# A Minibinder on an S24/S26 Family Peptidase, Mutation by Mutation

The target is an S24/S26 family peptidase from Hyphomicrobiales, and the chain shown may be one domain of it. The binder is a minibinder of 63 residues.

Target sequence: MPNAVPAAGHRLPAPSSLICYQTLPPGCIAFLVTDDYSAPYIRAGEWVVVDTADRTARVGDVYVIQWDSGGRTLCQARHSSKMWQTDGKTPCWHVGSLKTSSKEEFDAWLKQSEEARAHGAIPTWRGGWTEGPLNLDHLESKLVGAVIGLYQPTFDSPLRIAG

Starting binder sequence: MREKLYEKYEKEARKHFSKERANMKINFAREEFADESDEKLKLKLDFIIEKFARGEPSGYYIE

This is the structural model for those sequences.
Amino acid sequence: MPNAVPAAGHRLPAPSSLICYQTLPPGCIAFLVTDDYSAPYIRAGEWVVVDTADRTARVGDVYVIQWDSGGRTLCQARHSSKMWQTDGKTPCWHVGSLKTSSKEEFDAWLKQSEEARAHGAIPTWRGGWTEGPLNLDHLESKLVGAVIGLYQPTFDSPLRIAG
Amino acid sequence: MREKLYEKYEKEARKHFSKERANMKINFAREEFADESDEKLKLKLDFIIEKFARGEPSGYYIE
């Protein structure tokens, strides 16, 4: 039976489940989140701590992934609800933003986008993203590492207070 | 025609992904969009193809 990843509005890793680090633990890197696809859980401008020794995919856990293009982004690992690996009983994987969207939301936006393009506008999709299906070994080869917390170094400048 | 839409999708996916990844994306698209009208299928596949050249990701909702 497939182990479905929670849909929109279902529990995601809460920020309160993440430890805040003032210094990076050994073997970890800081990764700057540059988009709001994972807001409000992790917002653009926040740093996450990535354990580069932990590239094991676990359902519901958060990672930094590196695409073939070299780009890196924050994602949550999920099982596919529809695709099976070669053994016919292990789900394939998807990754995606912590913010999620329904098929109906995307379909509505896509329809509107077509009409807007006919009138010279190009609206931007602001919902979640997903990518897959992936076999486990393929997914794990792309992982930079597991996110284990937030990086919040001590900082007493006005920019930190305003941020 | 639906098969021409999928043939275009397959051709574009092969340009941008490994053989295994392209095959998985093609198989997934056929299953995910099986119940879509021809019009909606064209709209979705064309939109997804636009994202292939920009790299991953190319999907926009939980399947």
């Amino acid at each position: 039976m497939p182990n479905a990843v929670p849909a929109a509005g279902h529990r995601l890793p809460a920020p309160s489940s993440l430890i805040c680090y003032q210094t990076l633990p050994p073997g970890c890197i800081a990764f700057l989140v540059t988009d709001d696809y994972s807001a409000p859980y992790i917002r653009a401008g926040e740093w996450v701590v990535v354990d580069t020794a932990d590239r094991t995919a676990r359902v519901g856990d958060v990672y930094v992934i590196q695409w073939d293009s070299g780009g890196r982004t924050l994602c949550q690992a999920r099982h596919s609800s529809k695709m099976w690996q070669t053994d016919g009983k292990t789900p394939c994987w998807h990754v995606g933003s912590l913010k999620t969207s329904s098929k109906e939301e995307f379909d509505a936006w896509l329809k509107q986008s077509e009409e807007a393009r006919a009138h010279g506008a190009i609206p931007t999709w602001r919902g979640g993203w997903t990518e897959g299906p992936l076999n486990l070994d393929h997914l794990e080869s792309k992982l930079v590492g597991a996110v284990i917390g937030l990086y919040q170094p001590t900082f007493d400048s006005p920019l930190r207070i305003a941020g | 025609m639906r098969e021409k839409l999928y043939e275009k999708y397959e051709k574009e996916a092969r340009k941008h992904f490994s053989k295994e990844r392209a095959n998985m994306k093609i198989n997934f698209a056929r299953e995910e969009f099986a119940d879509e009208s021809d019009e909606k299928l064209k709209l979705k596949l064309d939109f997804i193809i636009e994202k292939f050249a920009r790299g991953e990701p190319s999907g926009y909702y939980i399947e």

No binder here has been made or tested; the structures and the binding effects alike are computed predictions.

The site on the target mixes greasy and charged surface. One target helix offers K103, F106, D107, W109, L110, K111, E114 and R117. Around it lie loops carrying K82 and M83, T100 to S102, W125, and the stretch from W129 to N135.

The binder meets this surface with three parts. Helix 2 places M24 and F28 on the target's M83, P133 and L134, with charged residues such as R21, K25 and E32 around them. Helix 3 lays L43 and F47 along the target helix, flanked by K40, K44 and E50. The C-terminal tail, from P57 to E63, runs past the target's T100 to S102 and W129 to E131.

Each step below changes one or two binder residues in the parent, the best design so far. A mutation is carried forward only if the new design becomes the parent.

## Step 1: positions 52 and 62

Flagging F to I at position 52 with I to E at position 62: probably tighter than the parent. The new design becomes the parent, and both mutations are kept.

F52 is in helix 3 and has no steady contact with the target, before or after. I62 is in the tail, packing on the target's T100 and pairing backbone to backbone with S101. E62 keeps the backbone pairing but loses the packing. These contacts do not explain the gain, and the two mutations are not separated.

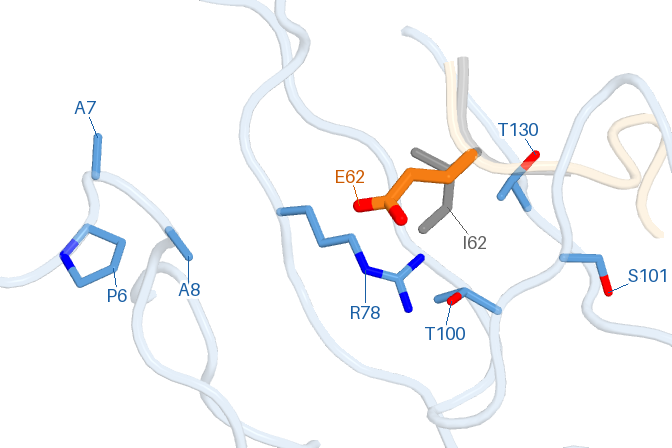
I to E at position 62, old side chain gray and new one orange, near the target's R78, T100 and S101 in blue. Throughout, dashed lines are the polar contacts of just the one model drawn; the description keeps to bonds found in a majority of the models.

## Step 2: positions 28 and 47

F to S at position 28 and F to Q at position 47 together are predicted to weaken binding to the target severely. The parent stays.

F28, in helix 2, packs on the target's M83, H94 and P133. F47, in helix 3, packs on F106, W109 and L110. With both replaced, the model finds no dependable placement for either residue. A likely reason is that small or polar side chains cannot replace the greasy contact of two aromatic rings, though the pair does not show which loss matters more.

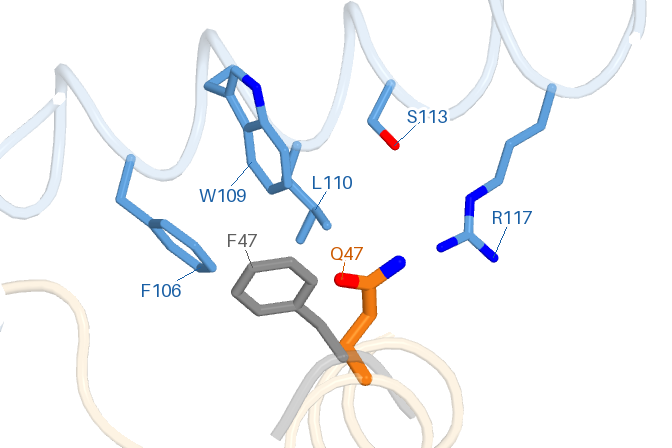
F to Q at position 47, beside the target's F106, W109 and L110.

## Step 3: positions 24 and 43

Mutant: M to S at position 24, L to K at position 43. Classification: strongly affinity-reducing, as predicted. Neither mutation is carried forward.

M24 sits in helix 2 against the target's P133, L134 and N135, while L43 sits in helix 3 against L110 and E114. Once again the model cannot settle on where the changed residues go. Both mutations trade a greasy side chain for a polar or charged one, which probably costs packing at both places. How the cost divides is unknown.

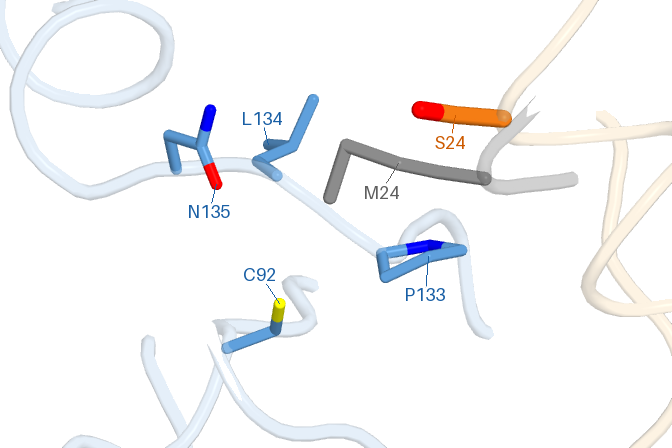
M to S at position 24, with the target's P133, L134 and N135.

## Step 4: position 50

Flagging E to K at position 50: probably much looser than the parent, which therefore stays.

E50 is in helix 3 and forms a salt bridge with the target's R117. K50 has no steady contact. Elsewhere, the binder's K25 gains a hydrogen bond to the backbone of G132, and R21 stops packing on H138. The simplest inference is charge: a lysine cannot pair with an arginine, and would tend to repel it. As a single mutation, this one carries the whole predicted effect.

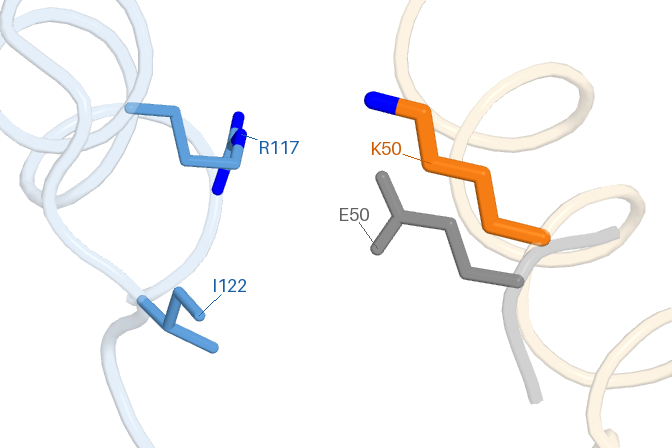
E to K at position 50, facing the target's R117.

## Step 5: positions 32 and 50

E to D at position 32 and E to K at position 50 together are predicted to weaken binding to the target. The parent stays.

In helix 2, E32 makes a salt bridge with the target's K82, and D32 keeps it. At position 50 the bridge to R117 is lost, as in step 4, so that loss is the likelier source of the trouble. Still, the predicted penalty is smaller here than for the lysine alone, and the contacts do not say why.

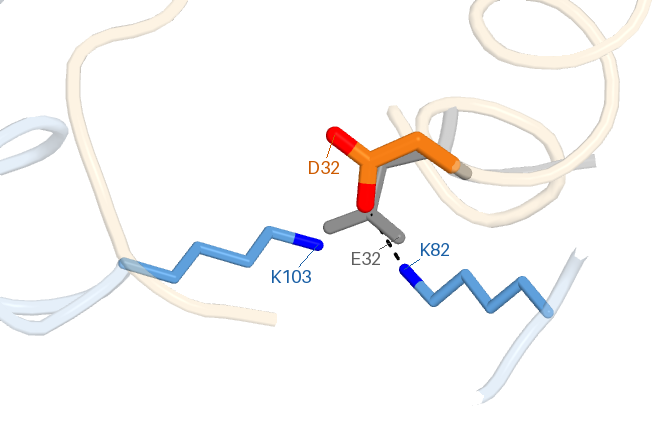
E to D at position 32, near the target's K82 and K103.

## Step 6: position 47

Mutant: F to Y at position 47. Classification: affinity-neutral, by prediction. The parent keeps F47.

F47 packs on the target's F106, W109 and L110. Y47 stays on F106 and W109, exchanges L110 for W125, and adds a hydrogen bond to the backbone of W125. The backbone of the binder's Y60 also bonds to W125, while R21 loses its packing on H138. Tyrosine keeps the aromatic ring, which may be why so little changes overall.

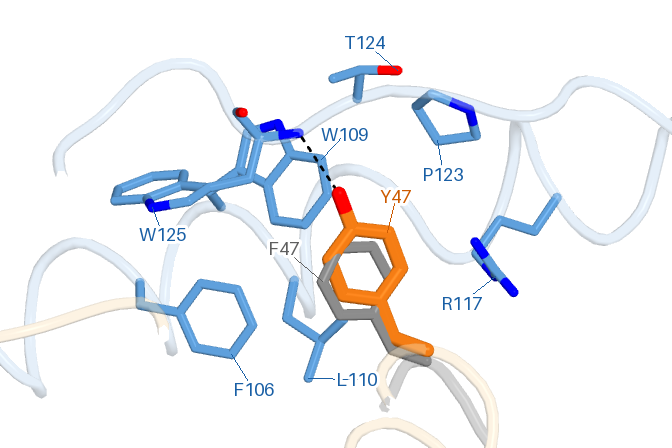
F to Y at position 47, among the target's F106, W109, L110 and W125.

## Step 7: positions 20 and 32

Flagging E to L at position 20 with E to A at position 32: probably much looser than the parent. Neither is kept.

Both residues are in helix 2. E20 has a hydrogen bond to the target's N135, and L20 finds no steady contact. E32 has its salt bridge to K82, and A32 only grazes that lysine. Two polar links disappear and no firm packing replaces them, which probably accounts for some of the loss. The pair cannot be split further.

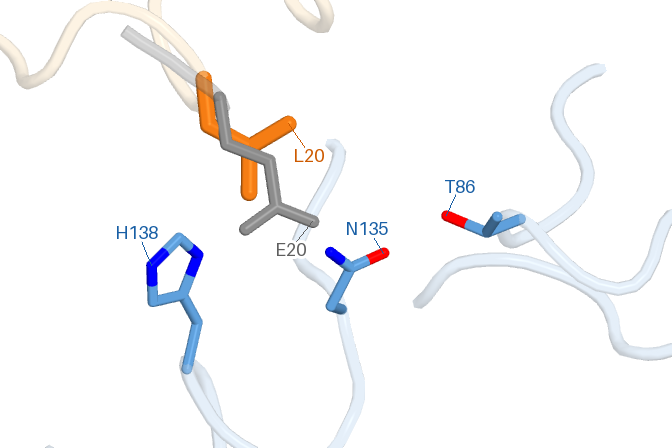
E to L at position 20, near the target's N135 and H138.

## Step 8: positions 58 and 61

S to N at position 58 and Y to Q at position 61 together are predicted to weaken binding to the target severely. The parent remains as it was.

Both lie in the tail. S58 hydrogen-bonds to the target's E131 through its backbone and again through its side chain; N58 hardly meets E131. Y61 packs on S102, K103 and F106; Q61 holds nothing steadily. Nearby, G59 and E62 lose their backbone pairings with T130 and S101, and Y60 leaves W125. New packing by K44 on F106 and by F47 on W125 does not make up for it. The tail seems to lose its grip as a unit, so no single residue can be blamed.

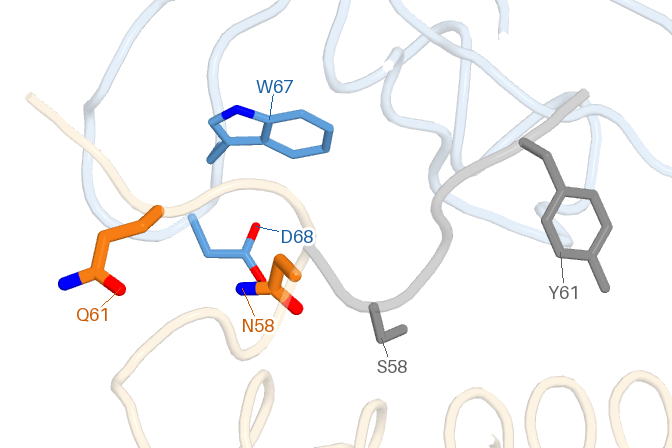
Y to Q at position 61 and S to N at position 58, the old binder laid onto the new pose, with the target's W67 and D68.

## Step 9: positions 32 and 50

Mutant: E to G at position 32, E to I at position 50. Classification: affinity-reducing, as predicted. Both are dropped.

The salt bridges to the target's K82 and R117 both vanish, and neither G32 nor I50 finds a steady contact. R21 also stops packing on H138. A plausible reason is that neither new side chain carries a charge to offer those basic residues.

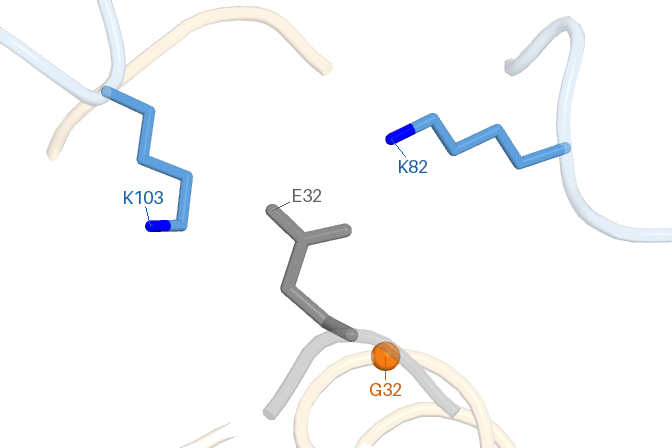
E to G at position 32, near the target's K82 and K103.

## Step 10: position 40

Flagging K to M at position 40: probably tighter than the parent. M40 is carried forward in a new parent.

K40, in helix 3, has a salt bridge with the target's D107 but also sits close to K103, a like charge. M40 gives up the bridge and packs on D107 and K111 instead. One inference is that shedding a positive charge beside basic residues, and gaining packing, outweighs the lost bridge. This is a single mutation, so the predicted gain belongs to it.

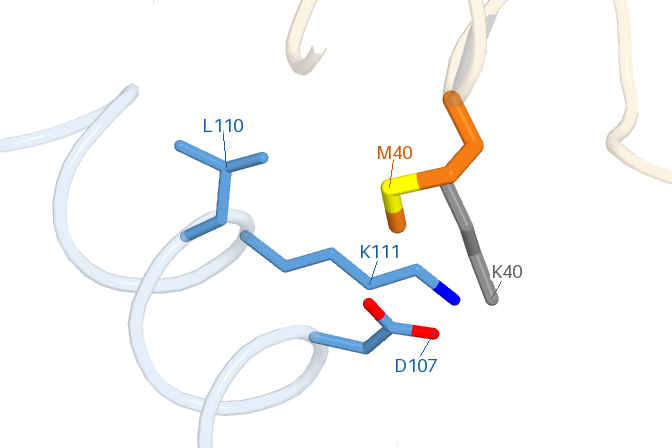
K to M at position 40, against the target's D107, L110 and K111.

## Step 11: positions 50 and 61

E to D at position 50 and Y to L at position 61 together are predicted to weaken binding to the target. The parent stays.

D50 keeps the negative charge but loses the target's R117, probably because its side chain is shorter. L61 gives up the packing on S102, K103 and F106, and only its backbone bonds, to T130. E62 also loses its salt bridge to R78, and E20 its packing on H138, while F47 gains W125. Either mutation could be responsible.

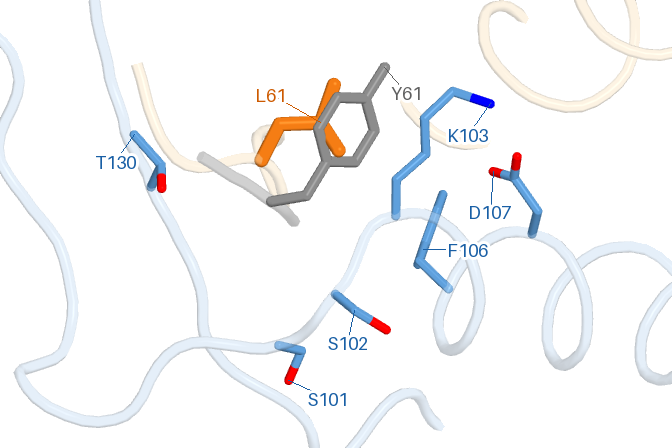
Y to L at position 61, near the target's S102, K103, F106 and T130.

## Step 12: positions 27 and 32

Mutant: N to Y at position 27, E to G at position 32. Classification: strongly affinity-reducing, by prediction. Neither is kept.

N27, in helix 2, only brushes the target's M83, and Y27 has no steady contact at all. G32 loses K82 and merely grazes W125. The whole binder shifts: E20 lets go of N135 and H138, and R21 of L134. A bulky tyrosine may not fit where asparagine did, but the glycine could contribute just as well.

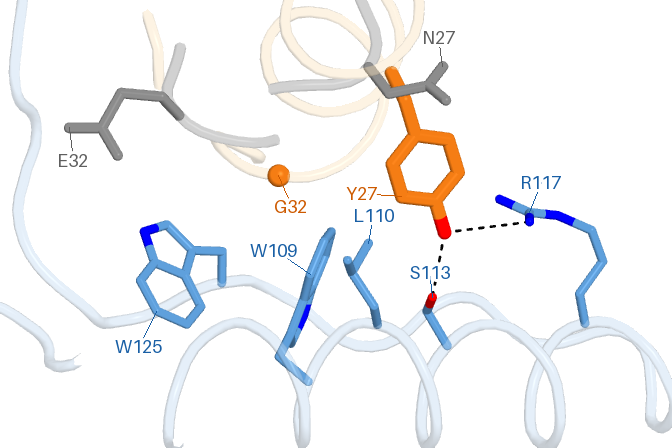
N to Y at position 27 and E to G at position 32, the old binder laid onto the new pose, with the target's W109, L110 and W125.

## Step 13: positions 43 and 62

Flagging L to M at position 43 with E to Y at position 62: probably looser than the parent, which stays.

M43 still packs on the target's L110 and E114 and adds K111, so its contacts look sound. E62 has more to lose: a salt bridge with R78, packing on T100 and the backbone pairing with S101. Y62 packs on S102, K103 and F106 instead, surface that Y61 already uses. Y61 loses S102, and Y60 loses W125 and W129. Crowding among large rings is a fair guess, but the two mutations are not tested apart.

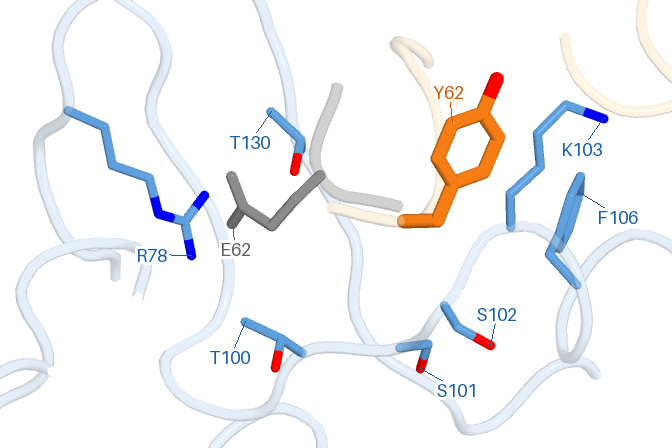
E to Y at position 62, with the target's R78, S102, K103 and F106.

## Step 14: position 28

F to L at position 28 is predicted to weaken binding to the target. F28 stays in the parent.

L28 still packs on the target's M83 and P133 but no longer reaches H94. Farther along helix 2, E20 loses N135 and H138, and R21 loses L134. Leucine is greasy but smaller than phenylalanine and has no ring, so it probably covers this patch less fully. Here position 28 is tested alone.

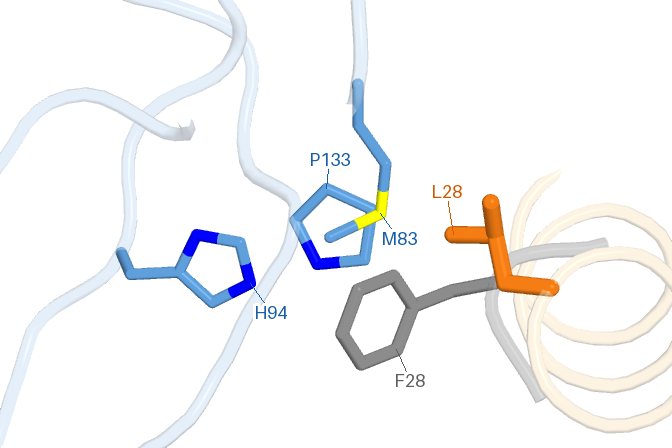
F to L at position 28, beside the target's M83, H94 and P133.

## Step 15: positions 21 and 47

Mutant: R to E at position 21, F to R at position 47. Classification: affinity-reducing, as predicted. The parent is unchanged.

R21, in helix 2, has a salt bridge with the target's E131 and packs on L134 and H138. E21 keeps H138 and finds a salt bridge with K142, but lies close to D68, a like charge. R47 holds W109 and L110, loses F106, and gains a hydrogen bond to S113 while sitting near R117. Y60 also loses W129. Each mutation puts a charge near its like, a probable shared reason.

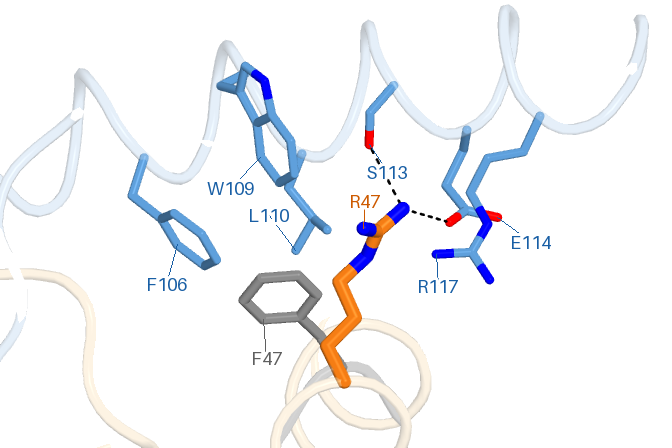
F to R at position 47, near the target's F106, W109, S113 and R117.

## Step 16: positions 27 and 32

Flagging N to S at position 27 with E to M at position 32: probably tighter than the parent. Both are carried forward.

S27 packs on the target's M83, which N27 only brushed. M32 swaps the salt bridge with K82 for packing on the same lysine, and F28 and E31 now touch K82 too. Against that, M24 loses N135 and E62 loses R78. Closer packing around M83 and K82 is the likely reason, with the credit shared between the two mutations.

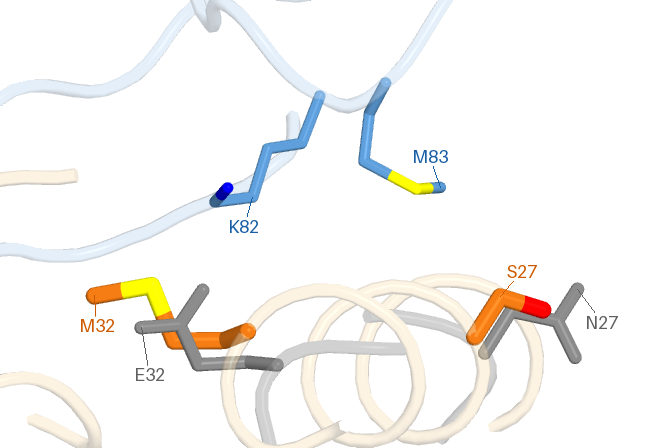
E to M at position 32 and N to S at position 27, against the target's K82 and M83.

## Step 17: positions 28 and 32

F to I at position 28 and M to E at position 32 together are predicted to weaken binding to the target severely. The parent keeps F28 and M32.

I28 holds the target's M83 and P133 but loses K82 and H94. E32, the residue of the starting design, does not recover its old salt bridge and has no steady contact. E20 also loses N135, and M24 loses L134. Isoleucine is smaller than phenylalanine and lacks the ring, so less coverage is a reasonable inference, though the change at position 32 may add to the loss.

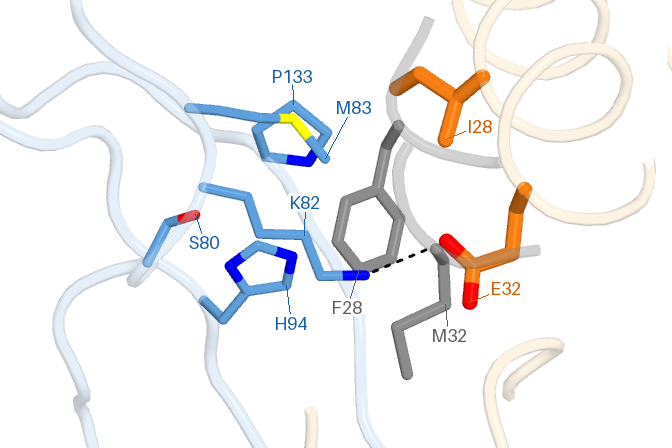
F to I at position 28 and M to E at position 32, near the target's K82, M83, H94 and P133.

## Step 18: positions 44 and 62

Mutant: K to T at position 44, E to Q at position 62. Classification: affinity-reducing, by prediction. The parent stays.

K44, in helix 3, forms a salt bridge with the target's D107 and packs on F106, despite lying near K103. T44 is shorter and uncharged, and barely meets D107 and L110. Q62 keeps the backbone pairing with S101 but loses the hydrogen bond and packing at T100. M24 regains N135, and K25 bonds to the backbone of G132, without offsetting the loss. The missing D107 bridge is a likely factor, not a proven one.

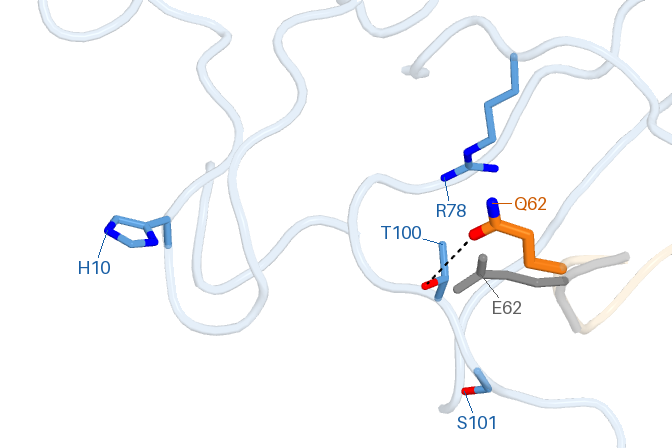
E to Q at position 62, near the target's R78, T100 and S101.

## The best design

The best design is the parent left by step 16. It differs from the start by N27S, E32M, K40M, F52I and I62E, and is predicted to bind far more tightly than the starting design.

Final binder sequence: MREKLYEKYEKEARKHFSKERANMKISFAREMFADESDEMLKLKLDFIIEKIARGEPSGYYEE

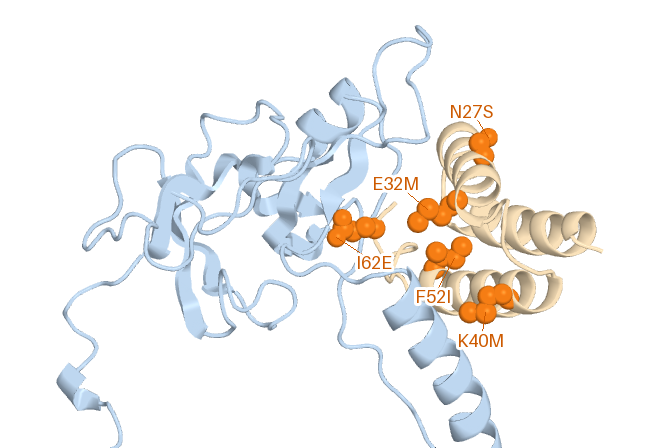
The whole final complex, target pale blue and binder pale orange, with the side chains that differ from the start as orange spheres.

## What this target wants from a binder

The predictions favor a large aromatic side chain at positions 28 and 47. At 28, leucine alone is predicted to be worse, and serine and isoleucine fail in pairs. At 47, tyrosine serves about as well as phenylalanine, while glutamine and arginine appear only in losing pairs. Y61 also looks worth keeping, though its replacements were never tested alone.

Position 50 favors glutamate, facing the target's R117. Lysine alone is predicted to be much worse, and aspartate and isoleucine also lose in pairs. Nearby, keep M24 and L43 greasy, with the caution that these positions were changed only in pairs.

Charge is not always the better choice. Methionine is favored over lysine at position 40, beside K103 and K111. At position 32, methionine over K82 does well together with S27, and returning to glutamate is part of a losing pair.

More tentatively, keep E20, R21, K44, S58 and E62, since every pair that changes one of them from the parent is predicted to lose. Avoid polar replacements in the greasy patches, a positive charge facing R117, and extra bulk at positions 27 and 62.